# A nanobody on the helical face of a DUF1843 domain-containing protein

The surface covered by this nanobody ran across neighboring helices of a DUF1843 domain-containing protein, the loop joining them, and a stretch near the N-terminus. It offered a band of aliphatic side chains bordered by glutamates, asparagines and serines. All structures and effects described here are computational: each verdict came from a prediction, not an assay.

Target sequence: MKNFANAEFSPEVIDLMTIALEAAVATLPEPVHSSHVNALAESILRTAGAGERDILNLQRIALMELQLATRN

Starting nanobody: DVQLVESGGGLVQPGGSLRLSCAYSGSIIRLFAMDWYRQAPGKERELVAGIIVYRGGYADSTNYADSVKGRFTISRDSAKNTVYLQMNSLKPEDTAVYYCNALLITPNLMSNYWGQGTQVTVSS

Backbone model:
Amino acid sequence: MKNFANAEFSPEVIDLMTIALEAAVATLPEPVHSSHVNALAESILRTAGAGERDILNLQRIALMELQLATRN
Amino acid sequence: DVQLVESGGGLVQPGGSLRLSCAYSGSIIRLFAMDWYRQAPGKERELVAGIIVYRGGYADSTNYADSVKGRFTISRDSAKNTVYLQMNSLKPEDTAVYYCNALLITPNLMSNYWGQGTQVTVSS
């Protein structure tokens, strides 16, 4: 079963997305919940798919979107 | 190319135990996170347990649904590319199809992948 996101990236873009996700997860307060990690990954996927390549921007947008989603 | 396969389901009496396995294979660079979900007939799929895998030897982080906390334990064996769900003190309300979901890094994707599910039935 494949997921609903099928965007493919170069290995270089995968690396910076991975670094951004690692950095974002590292800022989360304990206990870290896997649903938050998955939400961050989804944001980074979408934002990188739209062309963003700056690691800090990927990280900050993902954290902002998570914070907004969890205020509900 | 990437596959997740659940196993270990079955029929068990209340109070019994089962260990589910989720084996992942394919062109995988890294497991970032793995979740177990379950779905009983006529109900929505619900998160049961999750594990987050850190780089650099840091201890994994785990989380559990309130309904299973203290009874279920998620763990992993990276040498076997497998995540486990140890289910103790099983109750009839634990009856469901159990699915694993993995956040995986491949050479050209960062994505979530689902297994096909394994049936757990708790019945006297």
């Amino acid at each position: 079963m494949k997921n609903f996101a099928n965007a493919e990236f170069s290995p270089e873009v995968i690396d910076l997305m991975t670094i951004a996700l690692e950095a974002a997860v590292a800022t989360l307060p304990e206990p870290v919940h896997s649903s938050h990690v998955n939400a961050l990954a989804e944001s980074i996927l979408r934002t990188a798919g739209a062309g963003e390549r700056d690691i800090l921007n990927l990280q900050r947008i993902a954290l902002m979107e998570l914070q907004l989603a969890t205020r509900n | 190319d990437v596959q997740l396969v659940e196993s270990g389901g079955g029929l068990v009496q209340p109070g019994g135990s089962l260990r589910l396995s989720c084996a992942y294979s394919g062109s995988i660079i890294r497991l970032f996170a793995m979740d177990w979900y379950r779905q009983a007939p006529g109900k929505e799929r619900e998160l049961v347990a999750g594990i987050i895998v850190y780089r650099g030897g840091y201890a994994d982080s785990t989380n559990y649904a309130d309904s299973v906390k203290g009874r279920f334990t998620i763990s992993r064996d990276s040498a076997k590319n497998t995540v486990y769900l140890q289910m103790n003190s099983l109750k009839p309300e634990d009856t469901a199809v159990y699915y694993c979901n993995a956040l995986l890094i491949t050479p050209n994707l960062m994505s979530n992948y689902w297994g096909q599910g394994t049936q757990v039935t708790v019945s006297s």

Residues are numbered sequentially along each chain, not by an antibody scheme. Each variant carried one swap in the binder and was compared with the incumbent, the best design up to that point.

## The binding loops and the Glu22 helix

R30Q appeared detrimental to predicted binding. Arg30, in CDR1, had packed against target Glu22 and formed a salt bridge with it. Glutamine still hydrogen-bonded to that carboxylate, but a neutral amide offers no charge attraction, which probably explains the cost. The starting design remained the incumbent.

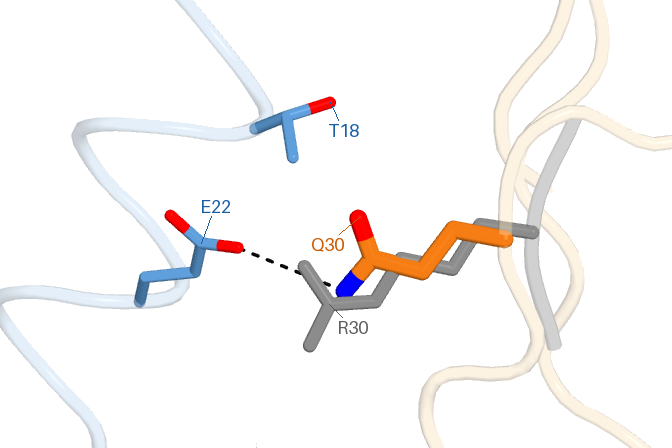
R30Q beside target Thr18 and Glu22, with the old side chain gray, the new one orange and target residues blue. Each close-up shows one of several predicted models, with close polar atoms joined by dashes; a bond that most other predictions lack is treated as absent in the text.

Computationally, the binder carrying P107S bound unfavorably compared with the incumbent. Proline and serine at this CDR3 position both only grazed target Phe9, Ser10, Pro11 and Ile14. Farther away, binder Arg30 stopped packing on target Glu22, and framework Asn63 lost its hydrogen bond to the backbone of target Ser34. The local contacts did not explain the decline.

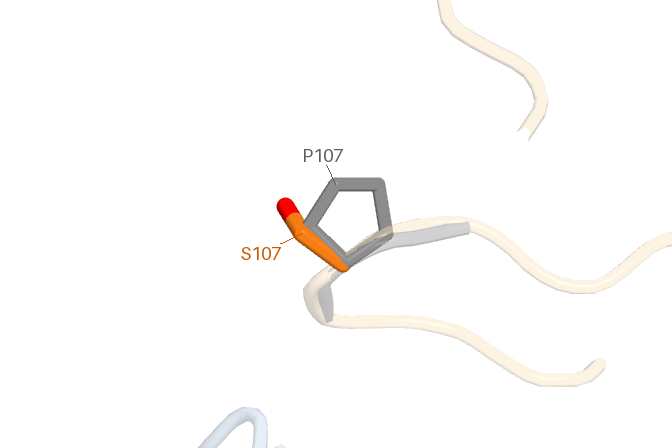
P107S, with no target residue close enough to be drawn.

Predicted affinity for the target was reduced after Y54L. Tyr54, in CDR2, had lightly touched target Val25 and Val32, whereas leucine brushed Glu22 and Val25. Binder Ser61 and Asn63 gained contacts with target Val32, but Arg30 lost its packing on target Glu22. The aromatic ring may have helped position its neighbors despite making little contact itself.

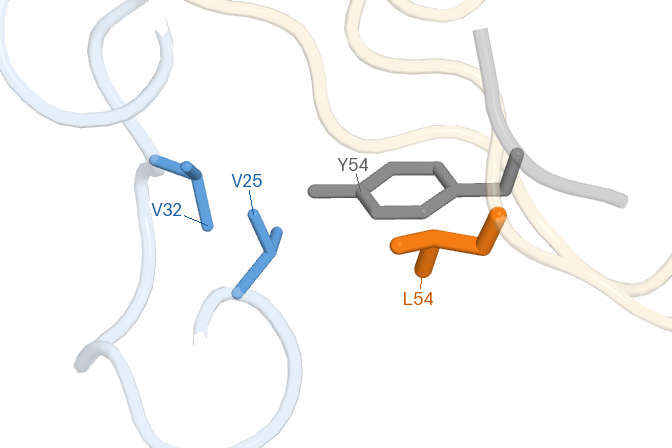
Y54L near target Val25 and Val32.

With R30Y, the modelled association with the target seemed to deteriorate sharply. Tyrosine made no lasting contact in place of the salt bridge to target Glu22, and binder Asn63 lost its hydrogen bonds to target Ser34. Together with the glutamine variant, this suggested an order of preference opposite the glutamate: a charged partner, then a neutral hydrogen bond, then no partner.

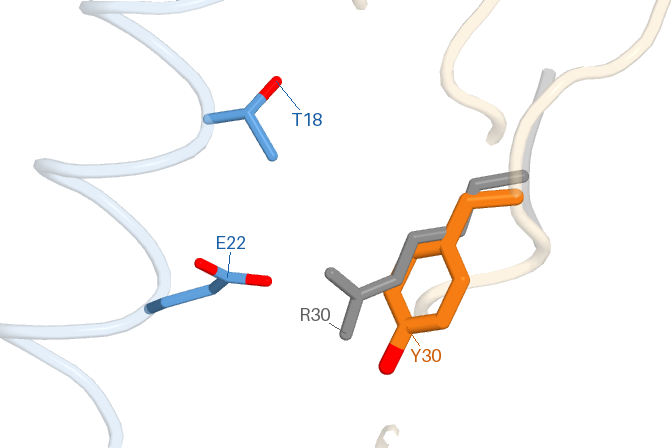
R30Y beside target Thr18 and Glu22.

F32N appeared strongly detrimental to predicted binding. The ring of Phe32, in CDR1, had rested on target Leu21 and Glu22. With asparagine there, the complex could not be modelled with confidence, so no new contacts could be assigned. A small polar amide was presumably a poor cover for this largely nonpolar stretch of helix.

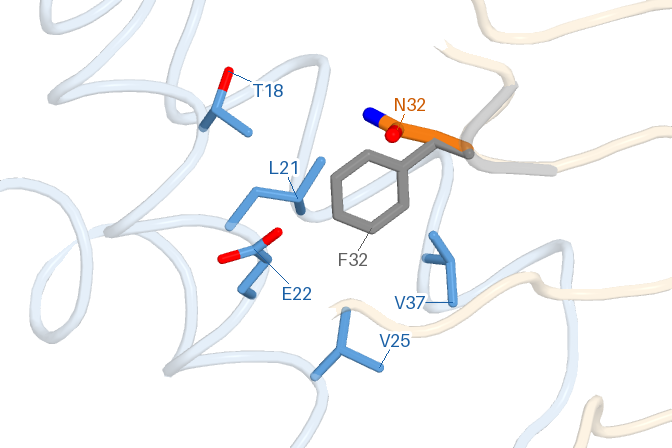
F32N laid onto the earlier design's pose, with target Thr18, Leu21, Glu22, Val25 and Val37.

## Around target Ser34, Val37 and Asn38

Computationally, the N112V binder compared unfavorably with the incumbent. Asn112, in CDR3, had hydrogen-bonded to target Asn38, which valine, lacking any polar side-chain group, only skimmed. The bonds from binder Asp35 to target Asn38 and from binder Asn63 to target Ser34 also disappeared, suggesting that these polar contacts supported one another.

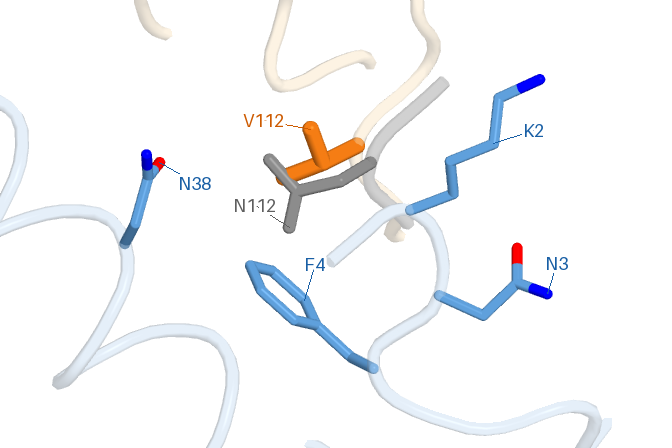
N112V with target Lys2, Asn3, Phe4 and Asn38.

After G50I, predicted affinity fell steeply. Gly50, in CDR2, had scarcely touched target Ser34. Isoleucine packed against it, as did binder Leu47, but binder Ile52 lost that contact and Asp35 lost its hydrogen bond to target Asn38. The added bulk probably took up space needed for the two surfaces to meet properly.

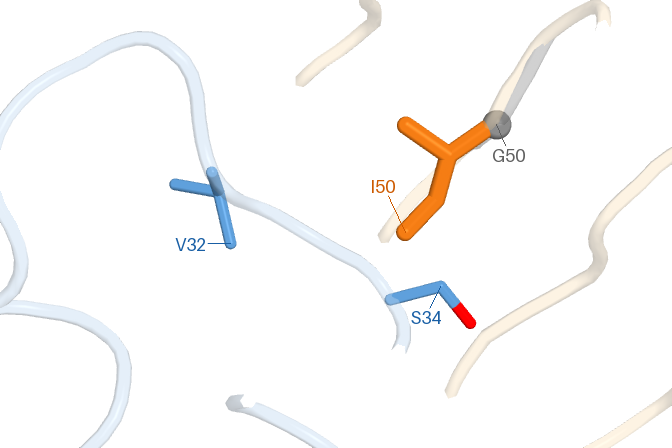
G50I near target Val32 and Ser34, with the old binder laid onto the new pose.

With S111L, the predicted association seemed to weaken. Ser111, in CDR3, had lain at the fringe of target Asn3 and Ala5, while leucine made only glancing contact with target Leu45. The larger side chain gained no firm packing, but the contacts gave no clear reason for the loss.

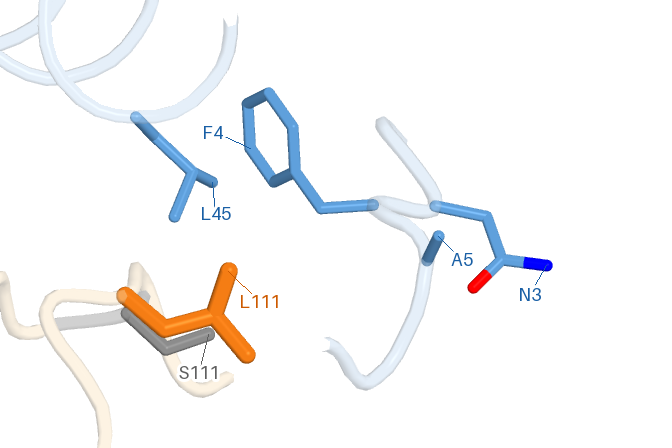
S111L with target Asn3, Phe4, Ala5 and Leu45.

A33V appeared beneficial to predicted binding. Ala33, in CDR1, had barely reached target Val37, and valine packed against it with no contacts lost elsewhere. The extra methyl groups probably filled a small gap beside a nonpolar partner. This variant became the incumbent, and Val33 was carried forward.

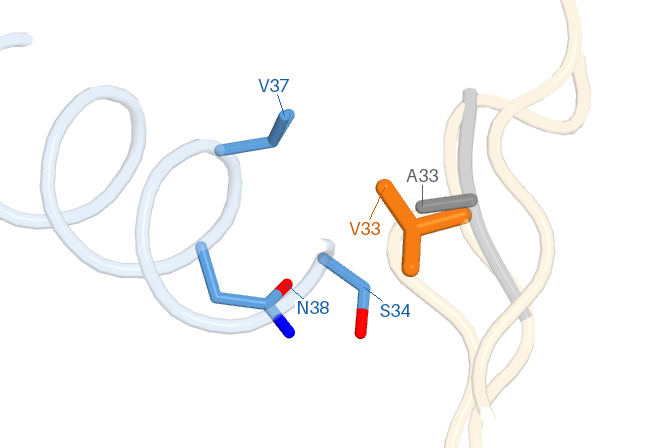
A33V facing target Ser34, Val37 and Asn38.

## The target's two loops and the helix between its polar patches

Computationally, the binder carrying P107V bound comparably to the incumbent. Valine replaced proline's faint contacts with packing on target Pro11, and binder Leu109 settled against target Glu8. The added contact brought no evident gain, so proline stayed.

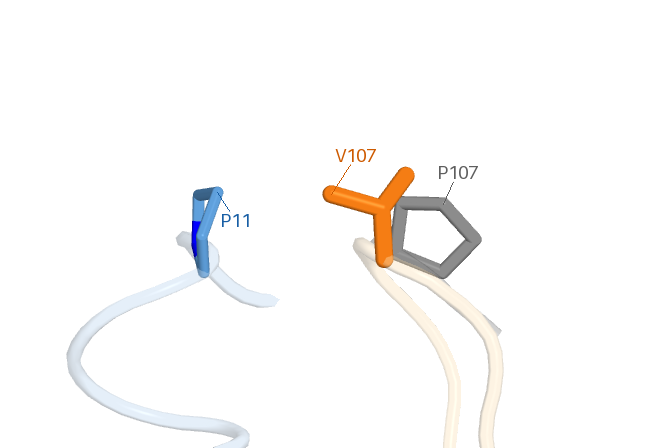
P107V beside target Pro11.

Predicted affinity improved after I52V. Ile52, in CDR2, had packed on target Val32, His33, Ser34 and Val37, and the shorter valine kept all but His33. Framework Ser61 now packed on target Val32 and hydrogen-bonded to its backbone, while binder Met110 reached target Leu45. Trimming a methyl group may have let the binder sit closer. The A33V/I52V design became the incumbent.

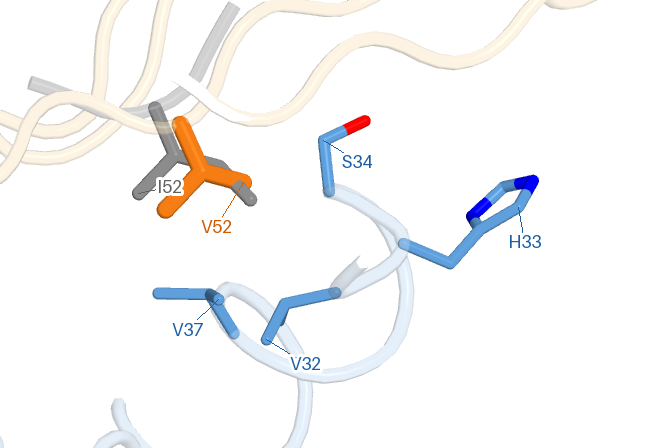
I52V against target Val32, His33, Ser34 and Val37.

With P107L, the modelled association seemed to hold. Leucine, like valine, packed on target Pro11, which proline had only brushed. Neighboring binder Asn108 gave up its hydrogen bond to target Glu8 and gained one to the backbone of target Phe9. The exchange was apparently even, and the swap was not kept.

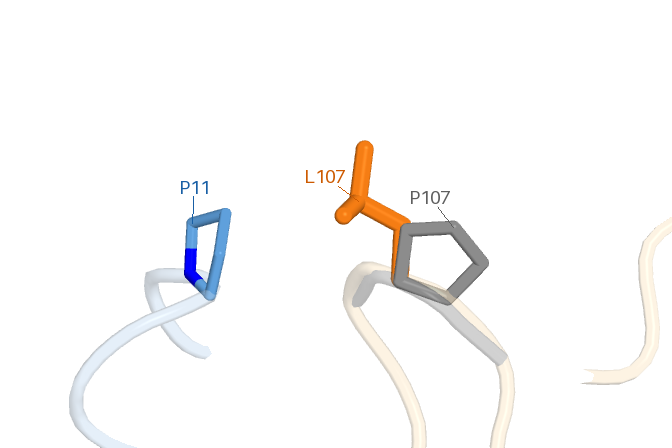
P107L beside target Pro11.

L103D appeared highly detrimental to predicted binding. Leu103, in CDR3, had packed on target Ala41, whereas aspartate only grazed target Asn38. Binder Asn112 also lost its hydrogen bond to that asparagine. The likely cause was a carboxylate placed against nonpolar surface, where it would shed water without finding a positive partner.

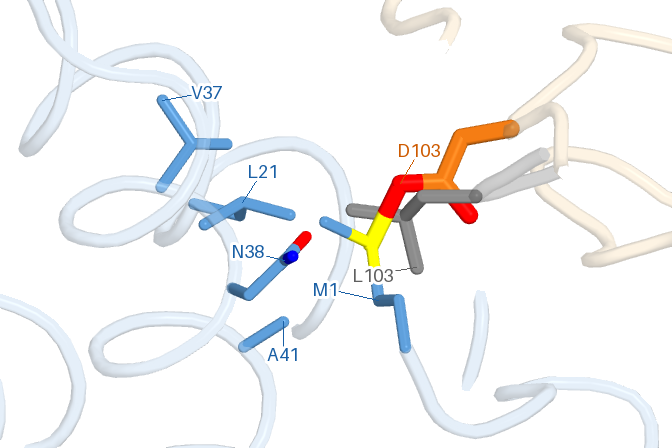
L103D among target Met1, Leu21, Val37, Asn38 and Ala41.

Computationally, the binder carrying G50P bound less favorably than the incumbent. Proline, like glycine, hardly touched target Ser34, yet binder Asp35 again lost its bond to target Asn38. Binder Asn63 also lost its packing on target His33 and its bond to the Ser34 backbone. Both replacements suggested that glycine's small size or backbone freedom protected the surrounding polar contacts.

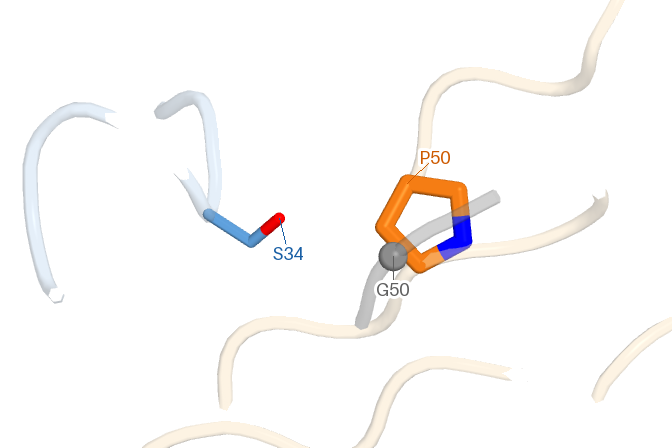
G50P beside target Ser34.

## CDR3, CDR2 and the edges of the interface

Predicted affinity was essentially unchanged after P107H. Histidine skimmed the same target residues as proline, namely Phe9, Ser10, Pro11 and Ile14, and was not retained. This peripheral position evidently accepted quite different side chains, although serine had been an exception in the starting design.

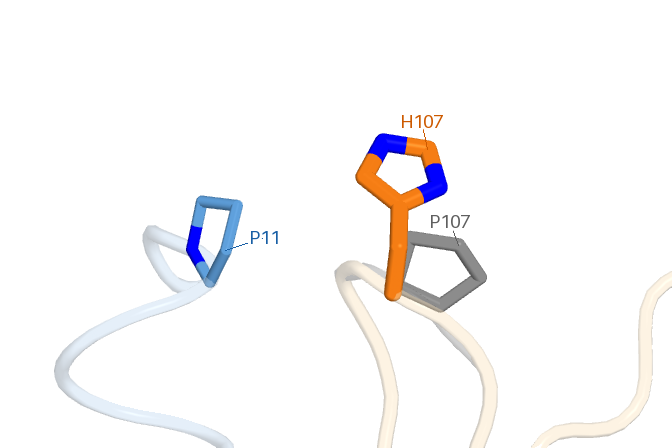
P107H beside target Pro11.

With L109F, the predicted association seemed to deteriorate markedly. Leu109, in CDR3, had packed on target Glu8. Phenylalanine instead lay among target Ile14, Met17, Leu21, Ala41, Ile44 and Leu45, and the whole binder shifted. Binder Phe32 gained target Val25 and Val37 but lost Thr18, Val33 left target Ser34, and Asp35 lost its bond to target Asn38. Burying the ring apparently pulled the rest of the interface out of register.

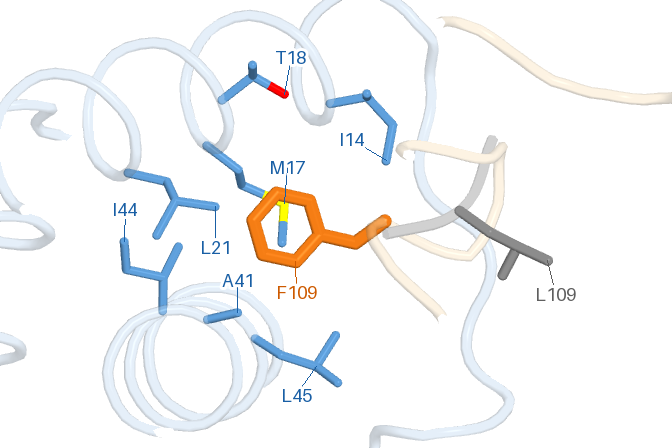
L109F with target Ile14, Met17, Thr18, Leu21, Ala41, Ile44 and Leu45.

L109R appeared beneficial to predicted binding. Arginine kept leucine's packing on target Glu8, added a salt bridge to it, and lay against target Asn6. Binder Asn108 lost its hydrogen bond to target Glu8, and Met110 no longer packed on target Leu45, but the charge pair seemingly outweighed both losses. Unlike phenylalanine, arginine suited the acidic loop that this position already faced. The A33V/I52V/L109R design became the incumbent.

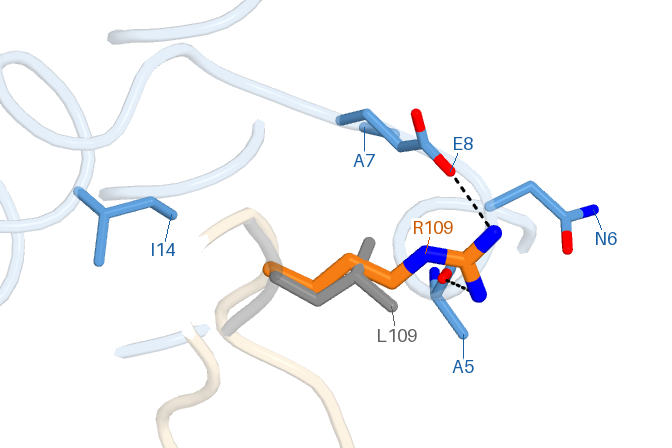
L109R with target Ala5, Asn6, Ala7, Glu8 and Ile14.

Computationally, the binder carrying I51R bound about as well as the incumbent. Both side chains at this CDR2 position made only marginal contact with target Ser34. Elsewhere, binder Trp114 gained packing on target Met1 and Arg109 lost it on target Asn6. The new charge found no acidic partner on the target, and isoleucine was kept.

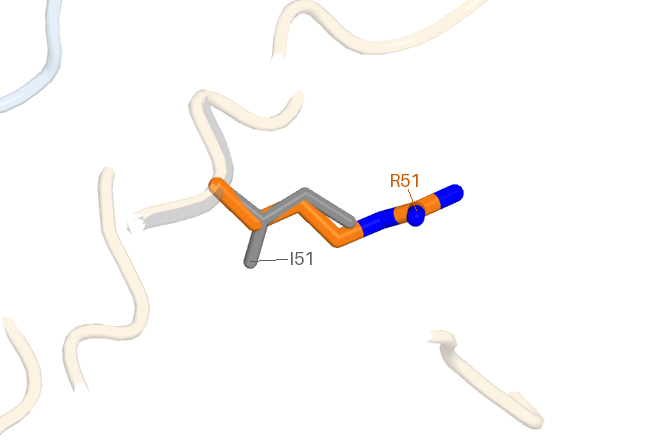
I51R, with no target residue near enough to be drawn.

Predicted affinity stayed about the same after I105V. Isoleucine and valine at this CDR3 position both brushed target Ile14 and Thr18. Binder Leu103 gained packing on target Val37, while Arg30 and Met110 lost theirs on target Glu22 and Ala41, respectively. These changes seemed to cancel, and the incumbent stood.

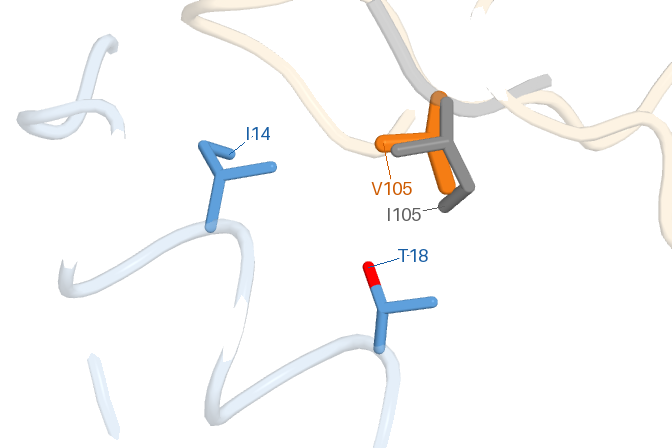
I105V near target Ile14 and Thr18.

## The assembled interface

The best design overall was A33V/I52V/L109R. It was predicted to bind far better than the starting nanobody, and its interface was modelled with confidence.

Final nanobody: DVQLVESGGGLVQPGGSLRLSCAYSGSIIRLFVMDWYRQAPGKERELVAGIVVYRGGYADSTNYADSVKGRFTISRDSAKNTVYLQMNSLKPEDTAVYYCNALLITPNRMSNYWGQGTQVTVSS

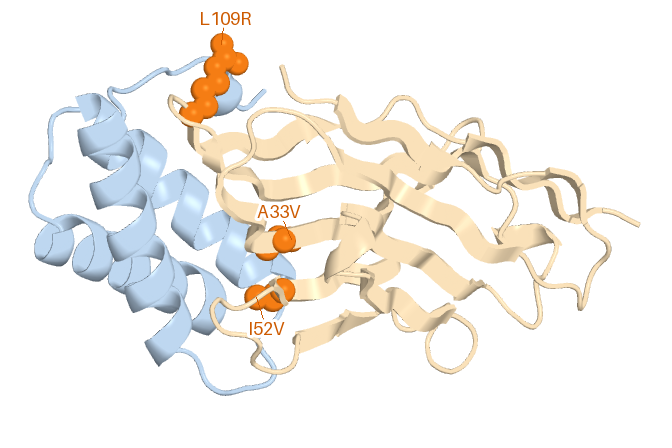
The whole final complex, with the target pale blue, the binder pale orange and the side chains that differ from the start as orange spheres.

## What the target asked of a binder

The predictions favored a closely fitted nonpolar center. Binder Phe32 supplied an aromatic ring over target Thr18, Leu21 and Glu22, and Leu103 an aliphatic cover for target Ala41. Around target Val37, fit seemed to matter more than size, since valine was preferred both to the smaller alanine at binder position 33 and to the larger isoleucine at 52.

At the borders, the predictions favored arginine opposite the target's glutamates, with Arg30 at Glu22 and Arg109 at Glu8. They also favored a hydrogen-bonding side chain at binder position 112, facing target Asn38, and glycine at 50, beside the bonds that binder Asp35 and Asn63 made to target Ser34 and Asn38. Those two binder residues were never swapped, so their roles rested on modelled contacts alone. The same held for Arg55 at target Glu22, Asn108 on the backbone of target Phe9, and Met110 over target Met17, Leu21 and Ala41.

The changes to avoid, by these predictions, were polar or charged replacements at binder positions 32 and 103, loss of the charge at 30, a bulky or rigid residue at 50, and phenylalanine at 109. Leucine at 54 or 111 and serine at 107 were also disfavored, for less clear reasons, while the other swaps at 51, 105 and 107 made little difference. Added contact tended to pay only when it left the existing pose and polar network largely intact.